Redesigning a nanobody against a VapC toxin

A phenylalanine, flanked by a leucine and close to a lysine, marks a helical patch on our target, a bacterial VapC family toxin from a type II toxin-antitoxin system. Neighboring loops add acidic residues to the site. All structures and binding effects here are computed, and none has been measured.

The target: MMLFDTCALLWVTLDPDSLTEEERNIALSDFEAGEAAVSSISFWEVGAKIKKNRIDIGMPLEEYIHKIHLFGGFEIIPVDEMIWMENIRLNWDHRDPADRTIVATAGLRGIPILTKDMTIRAYYPNQGWL

The starting nanobody: EVQLQASGGGLVQPGGSLRLSCAASGITFSKFLTSWYRQAPGKQREVVATIFAVGPTAYQDSVEGRFTISRDMAKNTVYLQMNSLKPEDTAVYFCNAVRESRGGLDYWGQGTQVTVSS

The two are predicted to dock like this:
């Protein structure tokens, strides 16, 4: 099981040109095995970016979330108080709450993060892409 | 110019089958999230089947096991194979392709009528 960061989720569902063939194959393997996960905070990030006109996903956010639910191979992990406590405890100078939540979620689950974000990769060495 | 051309609708008896086709020009389906939607009279348009850009598929519960979405990259065409058709499947069916890139891309085919009746 791997936790997809927000960009990885968007790339595999809506814009695979940002991935190499090998990166797509790694992500697809987890989809097909039902071993893909995403934090619910990634949907907040997508919504915030749409509201600020920084991205356009070609559909309302609620419809995108519905398609992810229909797939059933993505586990959507809610952000609970245990994840917030772990977020706060991270010995990490990075202040982005969404990145900290994603790292905290992956850490508590003991799973890799699928990301190209070099700040996350430097802090959280258990990674899905090489 | 981008065009999605949906076809294959018709009248069929309950338990019958149809195959819808959506041929594209101006885009390559492998780069898009592609869906079939349907709209019955007096109802909102609803997603029936989706194929994500990297290949995985998803289905509305009411059609899972009966409908199959697929794509043929050589023909740049997306299909909806509809088996074991029921009267409640009666609707206008639309193909859709979306991609997150440069202001969002959202393309629709014209509808094709599917009618399931005795």
């Amino acid at each position: 099981m791997m936790l997809f960061d927000t960009c990885a989720l968007l790339w595999v569902t809506l814009d695979p040109d940002s991935l190499t063939e090998e990166e797509r194959n790694i992500a697809l393997s987890d989809f097909e095995a039902g071993e893909a996960a995403v934090s619910s905070i990634s949907f907040w990030e997508v919504g915030a970016k749409i509201k600020k006109n920084r991205i356009d996903i070609g559909m309302p956010l609620e419809e995108y979330i519905h398609k992810i639910h229909l797939f059933g191979g993505f586990e959507i992990i809610p952000v609970d108080e245990m994840i917030w406590m772990e977020n706060i405890r991270l010995n990490w100078d990075h202040r982005d709450p969404a990145d900290r939540t994603i790292v905290a979620t992956a850490g508590l689950r003991g799973i890799p993060i699928l990301t190209k974000d070099m700040t996350i990769r430097a802090y959280y060495p258990n990674q899905g892409w090489l | 110019e981008v065009q999605l051309q949906a076809s294959g609708g018709g009248l069929v008896q309950p338990g019958g089958s149809l195959r819808l086709s959506c041929a594209a020009s101006g885009i390559t389906f492998s780069k898009f999230l592609t869906s079939w939607y349907r709209q019955a009279p007096g109802k909102q348009r609803e997603v029936v089947a989706t194929i994500f850009a990297v290949g995985p598929t998803a289905y509305q519960d009411s059609v899972e096991g009966r409908f199959t979405i697929s794509r043929d990259m050589a023909k740049n065409t997306v299909y909806l194979q509809m088996n074991s058709l029921k009267p409640e499947d009666t609707a206008v069916y639309f193909c859709n392709a979306v991609r997150e890139s440069r202001g969002g891309l959202d393309y629709w085919g014209q509808g094709t009528q599917v009618t399931v009746s005795s």

Numbering is sequential along each chain, with no antibody scheme. Each step alters the nanobody and is compared with the running best, initially the starting design.

What happens on changing lysine 31 to methionine, when this CDR1 lysine forms a salt bridge with the target's Asp17? Predicted affinity holds about level, and the starting design stays. Methionine still lies against Asp17, suggesting that the charge pairing adds little here.

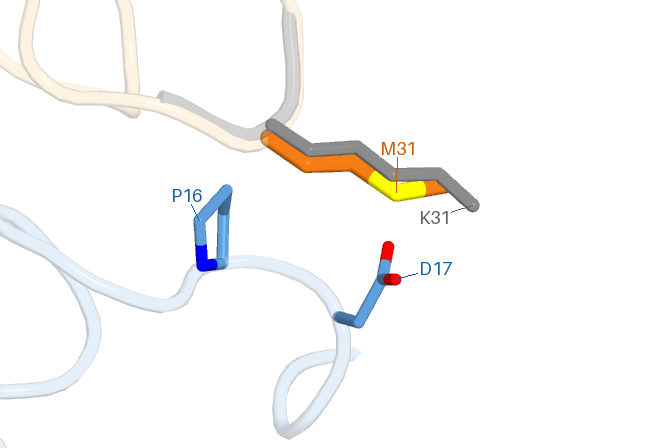
Lysine 31 to methionine near Pro16 and Asp17, with the old side chain gray, the new one orange and target residues blue. Dashes in these pictures mark polar contacts in a single prediction; the text counts only contacts that most of the models share.

How about proline 56 to methionine with aspartate 106 to asparagine? The CDR2 proline touches the target's Leu28, Phe31 and Phe71, and the CDR3 aspartate rests on its Gly58. Predicted affinity rises sharply, making this the running best. Met56 contacts both phenylalanines, while Asn106 hydrogen-bonds to the Gly58 backbone. A flexible, oily side chain may suit the aromatic patch, and a neutral amide the acidic loop, but their shares cannot be separated.

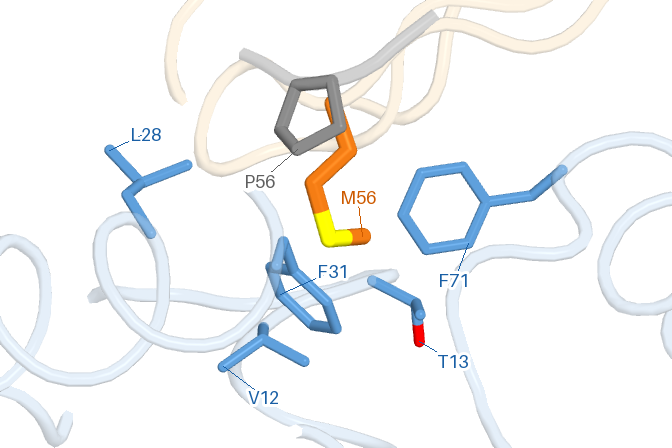
Proline 56 to methionine near the target's Leu28, Phe31 and Phe71.

What follows from valine 54 to threonine, arginine 102 to histidine and glycine 104 to tyrosine? Val54 in CDR2 makes a backbone hydrogen bond with the target's Val12 and touches Val12, Arg24 and Leu28. In CDR3, Arg102 has no lasting contact, and Gly104 grazes the target's Asp56 and Gly58. Predicted affinity falls steeply. The complex cannot be modelled with confidence, so no contacts explain the loss.

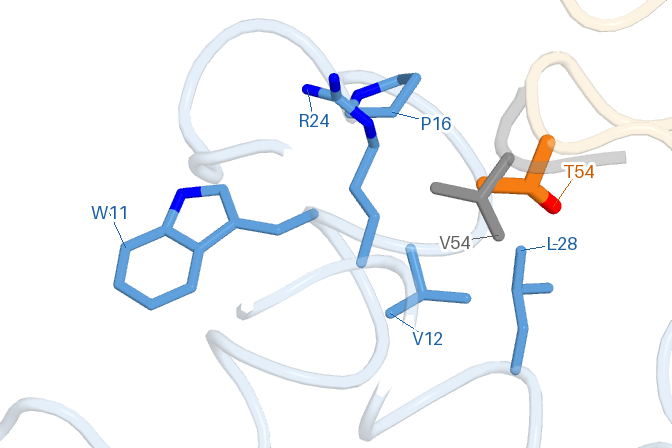
Valine 54 to threonine near the target's Val12, Arg24 and Leu28.

Where does alanine 58 to tyrosine lead, given that this CDR2 alanine sits against the target's Leu70 and Phe71? It brings a large fall in predicted affinity, with no reliable placement of the nanobody. The ring and its hydroxyl may be too much to fit against this helix.

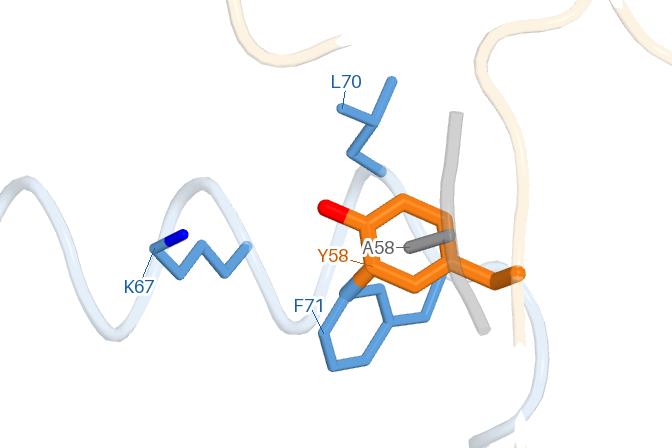
Alanine 58 to tyrosine beside the target's Leu70 and Phe71.

And threonine 50 to tryptophan, at a CDR2 position that only brushes the target's Lys67? Predicted affinity rises, and Trp50 joins the running best. Its ring lies on Lys67 and Leu70, probably covering nonpolar surface that threonine cannot reach. Nearby contacts shift, with the nanobody's Val47 meeting Lys67 and its Ala58 leaving Leu70.

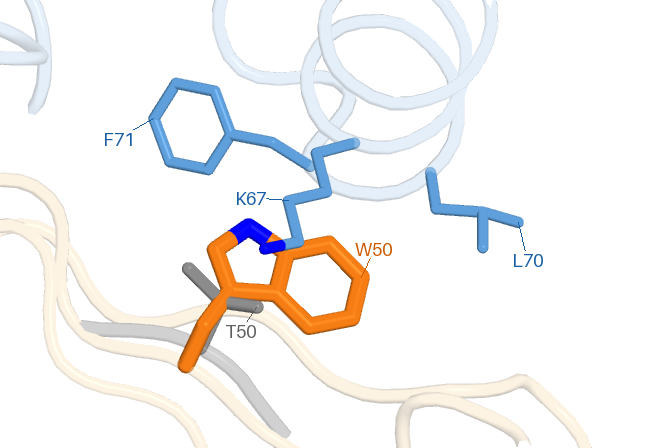
Threonine 50 to tryptophan beside the target's Lys67, Leu70 and Phe71.

What does arginine 99 to phenylalanine do, when this CDR3 arginine forms salt bridges with the target's Asp15 and Asp17? Predicted affinity falls a long way. The ring merely skims the target, and the nanobody's Glu100 loses its backbone hydrogen bond to the target's Leu14. The paired aspartates appear to need a positive partner here.

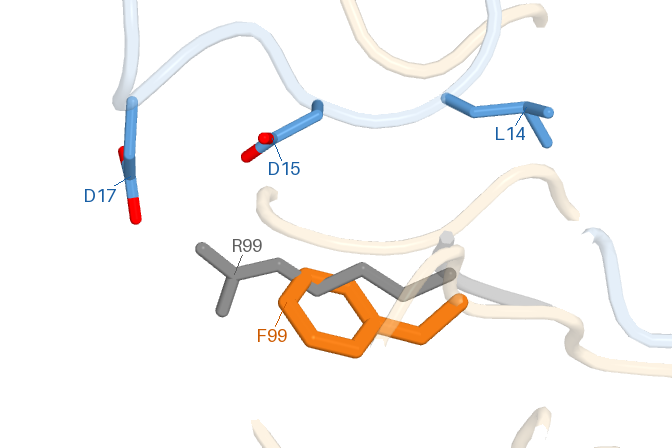
Arginine 99 to phenylalanine near the target's Leu14, Asp15 and Asp17.

How do leucine 33 to glycine, valine 98 to tyrosine and serine 101 to leucine fare together? Leu33 in CDR1 touches the target's Leu14. In CDR3, Val98 rests on the target's Gly58 and Met59, and Ser101 bonds backbone to backbone with its Asp56. The fall in predicted affinity is large. Tyr98 and Leu101 find new contacts, both reaching Leu14, but Gly33 holds nothing and the nanobody's Phe52 leaves the target's Lys67 and Ile68. Those losses may outweigh the gains, though no single substitution can be blamed.

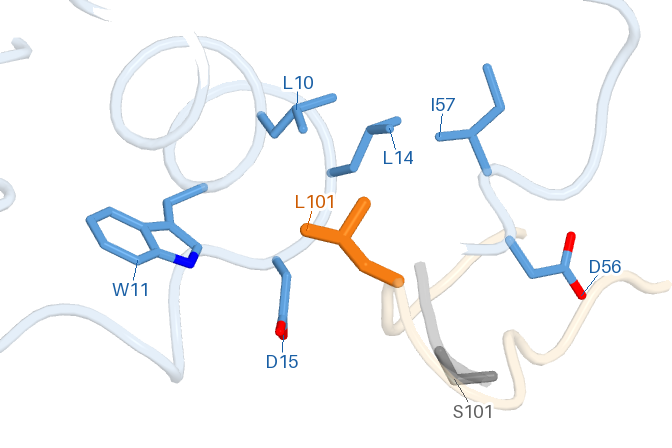
Serine 101 to leucine near the target's Leu10, Leu14, Asp15 and Asp56.

What about valine 54 to tyrosine, in the spot bounded by the target's Val12, Arg24 and Leu28? Predicted affinity falls heavily. Tyrosine touches all three and adds Pro16, but the backbone bond to Val12 disappears and the nanobody's Phe52 loses Lys67. The bulky ring probably pushes CDR2 out of position.

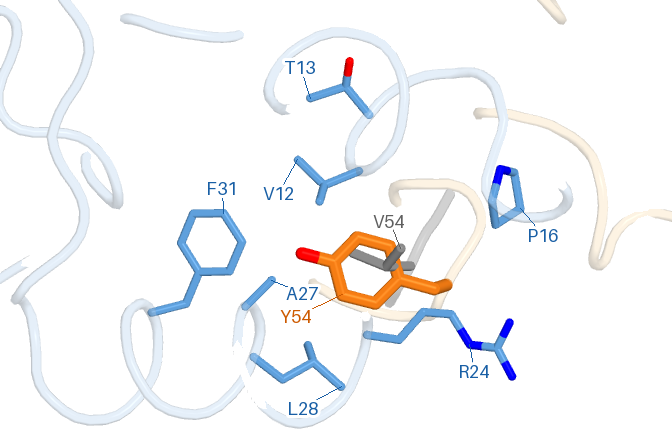
Valine 54 to tyrosine near the target's Val12, Pro16, Arg24 and Leu28.

What comes of phenylalanine 52 to tyrosine, valine 54 to phenylalanine and glutamate 100 to glutamine? Phe52 in CDR2 contacts the target's Thr13, Lys67, Ile68 and Phe71, and Val54 sits against its Val12. Glu100 bonds to the target's Leu14 backbone and touches Leu14 and Ile55, close to the like-charged Asp15. Predicted affinity falls far, and no dependable complex emerges. Another ring at 54 is a suspect, but the three effects are entangled.

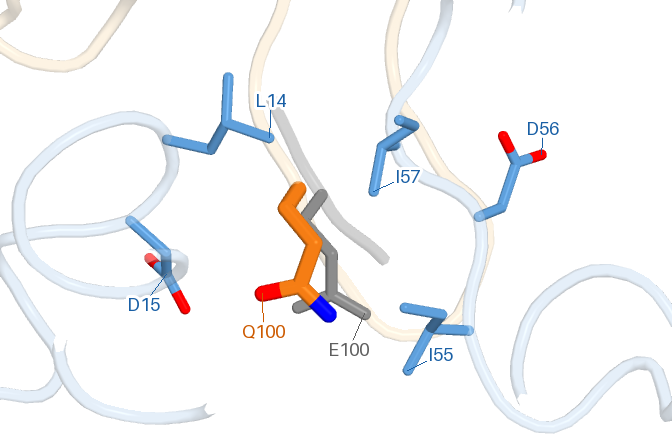
Glutamate 100 to glutamine near the target's Leu14, Asp15 and Ile55.

How does phenylalanine 52 to leucine play out among the target's Thr13, Lys67, Ile68 and Phe71? Again predicted affinity falls markedly. Leucine keeps only Thr13 and Phe71, and the nanobody's Ala53 and Val54 lose their backbone bonds to the target. The phenyl ring seems both to fill this space and to seat the loop.

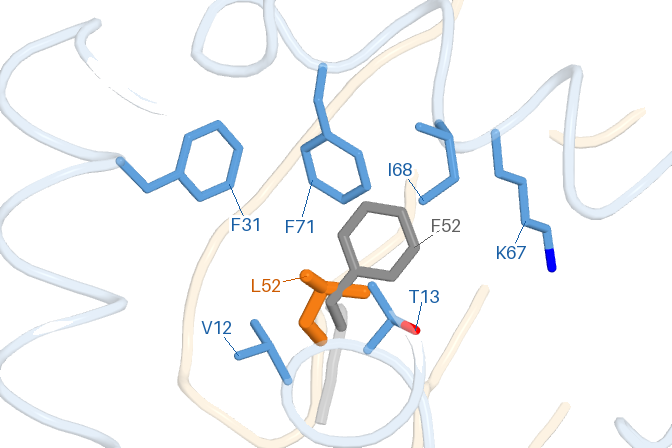
Phenylalanine 52 to leucine among the target's Thr13, Lys67, Ile68 and Phe71.

What results from leucine 33 to methionine, serine 35 to tyrosine and tyrosine 59 to aspartate? Leu33 touches the target's Leu14, Ser35 in CDR1 hydrogen-bonds to its Lys67, and Tyr59 in CDR2 just reaches its Leu70. Predicted affinity falls steeply, and the binding arrangement becomes uncertain. Crowding at 35 is possible, but there are no trustworthy contacts to confirm it.

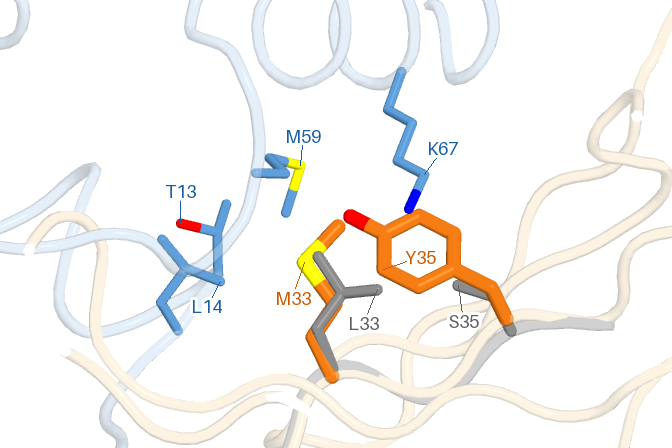
Leucine 33 to methionine and serine 35 to tyrosine, overlaid on the earlier design's pose, near the target's Leu14 and Lys67.

What if we combine valine 54 to alanine, methionine 56 to asparagine and glutamate 100 to leucine? The old residues touch the target's Val12, Arg24 and Leu28; its Leu28, Phe31 and Phe71; and its Leu14 and Ile55, respectively. A large fall in predicted affinity follows. Ala54 loses Arg24, Asn56 loses Leu28, and Leu100 adds Asp15 and Ile57. A polar amide against aromatic rings and an oily group against aspartate are both plausible costs.

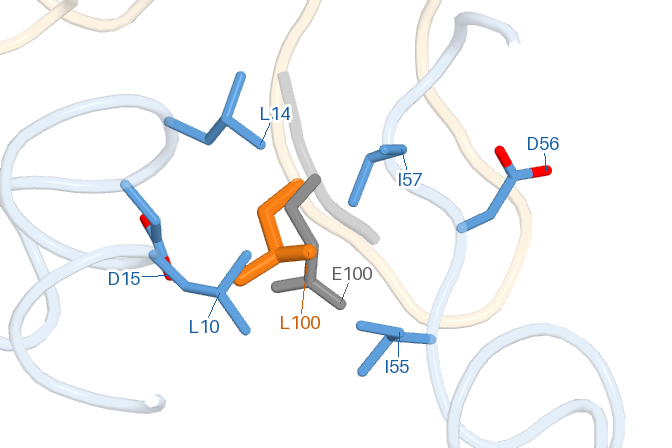
Glutamate 100 to leucine near the target's Leu14, Asp15, Ile55 and Ile57.

How does valine 54 to serine compare, against the target's Val12, Arg24 and Leu28? Predicted affinity falls, though less severely. Serine keeps the backbone bond and adds another hydrogen bond to Val12, but gives up Leu28. Its hydroxyl may be poorly suited to these largely nonpolar surroundings.

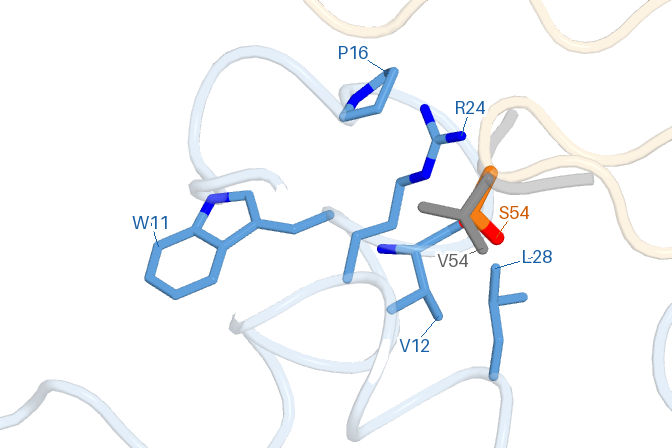
Valine 54 to serine near the target's Val12, Arg24 and Leu28.

What of phenylalanine 29 to leucine, valine 54 to alanine and glutamate 100 to serine? Phe29 in CDR1 has no stable target contact, Val54 touches the target's Val12, Arg24 and Leu28, and Glu100 lies on its Leu14 near Asp15. Predicted affinity rises, and all three enter the running best. Leu29 remains out of contact, Ala54 and Ser100 keep their backbone bonds, and the nanobody's Met56 reaches Val12. Relief of repulsion from Asp15 is a likely contributor, although Gln100 and Leu100 also remove the charge and fare badly in other combinations.

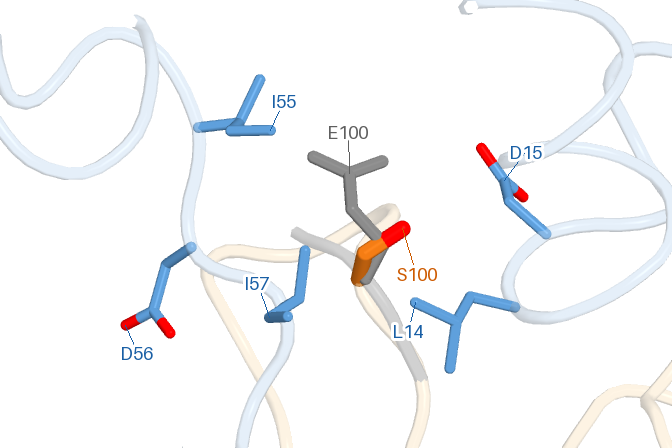
Glutamate 100 to serine near the target's Leu14, Asp15 and Ile57.

What do alanine 58 to phenylalanine and glycine 104 to asparagine bring? Ala58 now touches only the target's Phe71, and Gly104 grazes its Asp56 and Gly58. Predicted affinity falls, so neither is kept. Phe58 adds Leu70 and Asn104 makes a hydrogen bond with Asp56, but the nanobody's Ser35 and Tyr37 lose hydrogen bonds to the target's Lys67 and Glu63, respectively. As with tyrosine, a ring at 58 may displace the nanobody, though Asn104 could share responsibility.

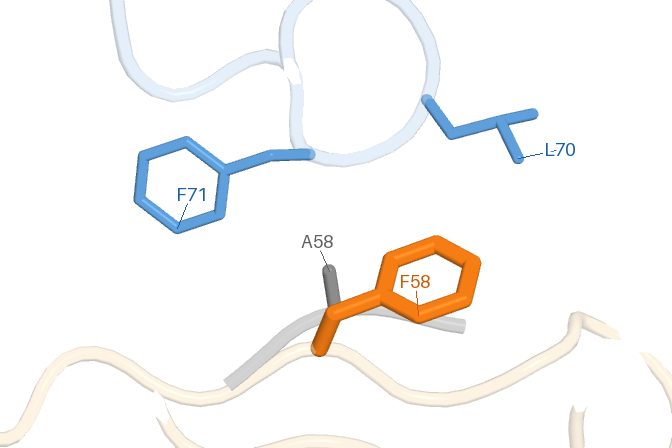
Alanine 58 to phenylalanine beside the target's Leu70 and Phe71.

The best design overall carries Leu29, Trp50, Ala54, Met56, Ser100 and Asn106. Its interface is modelled with confidence, and its predicted affinity is far above the starting design's.

Its sequence: EVQLQASGGGLVQPGGSLRLSCAASGITLSKFLTSWYRQAPGKQREVVAWIFAAGMTAYQDSVEGRFTISRDMAKNTVYLQMNSLKPEDTAVYFCNAVRSSRGGLNYWGQGTQVTVSS

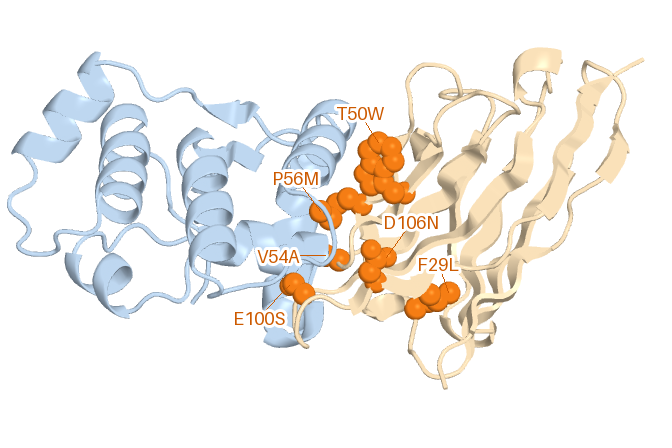
The whole final complex, with the target pale blue, the nanobody pale orange and side chains that differ from the start as orange spheres.

Against this target, the predictions favor a hydrophobic CDR2: phenylalanine at 52 and methionine at 56 around the target's Phe71, tryptophan at 50 over its Lys67 and Leu70, and small nonpolar residues at 54 and 58. In CDR3, they favor arginine at 99 facing the target's Asp15 and Asp17, with serine at 100 and asparagine at 106 less certain because neither is tested alone. The higher-ranking designs also retain Leu33 against the target's Leu14, hydrogen bonds from Ser35 and Tyr37 to its Lys67 and Glu63, and backbone bonds to its Val12 and Leu14. They argue against rings at 54 or 58, a hydroxyl at 54, a smaller residue at 52 and loss of the charge at 99.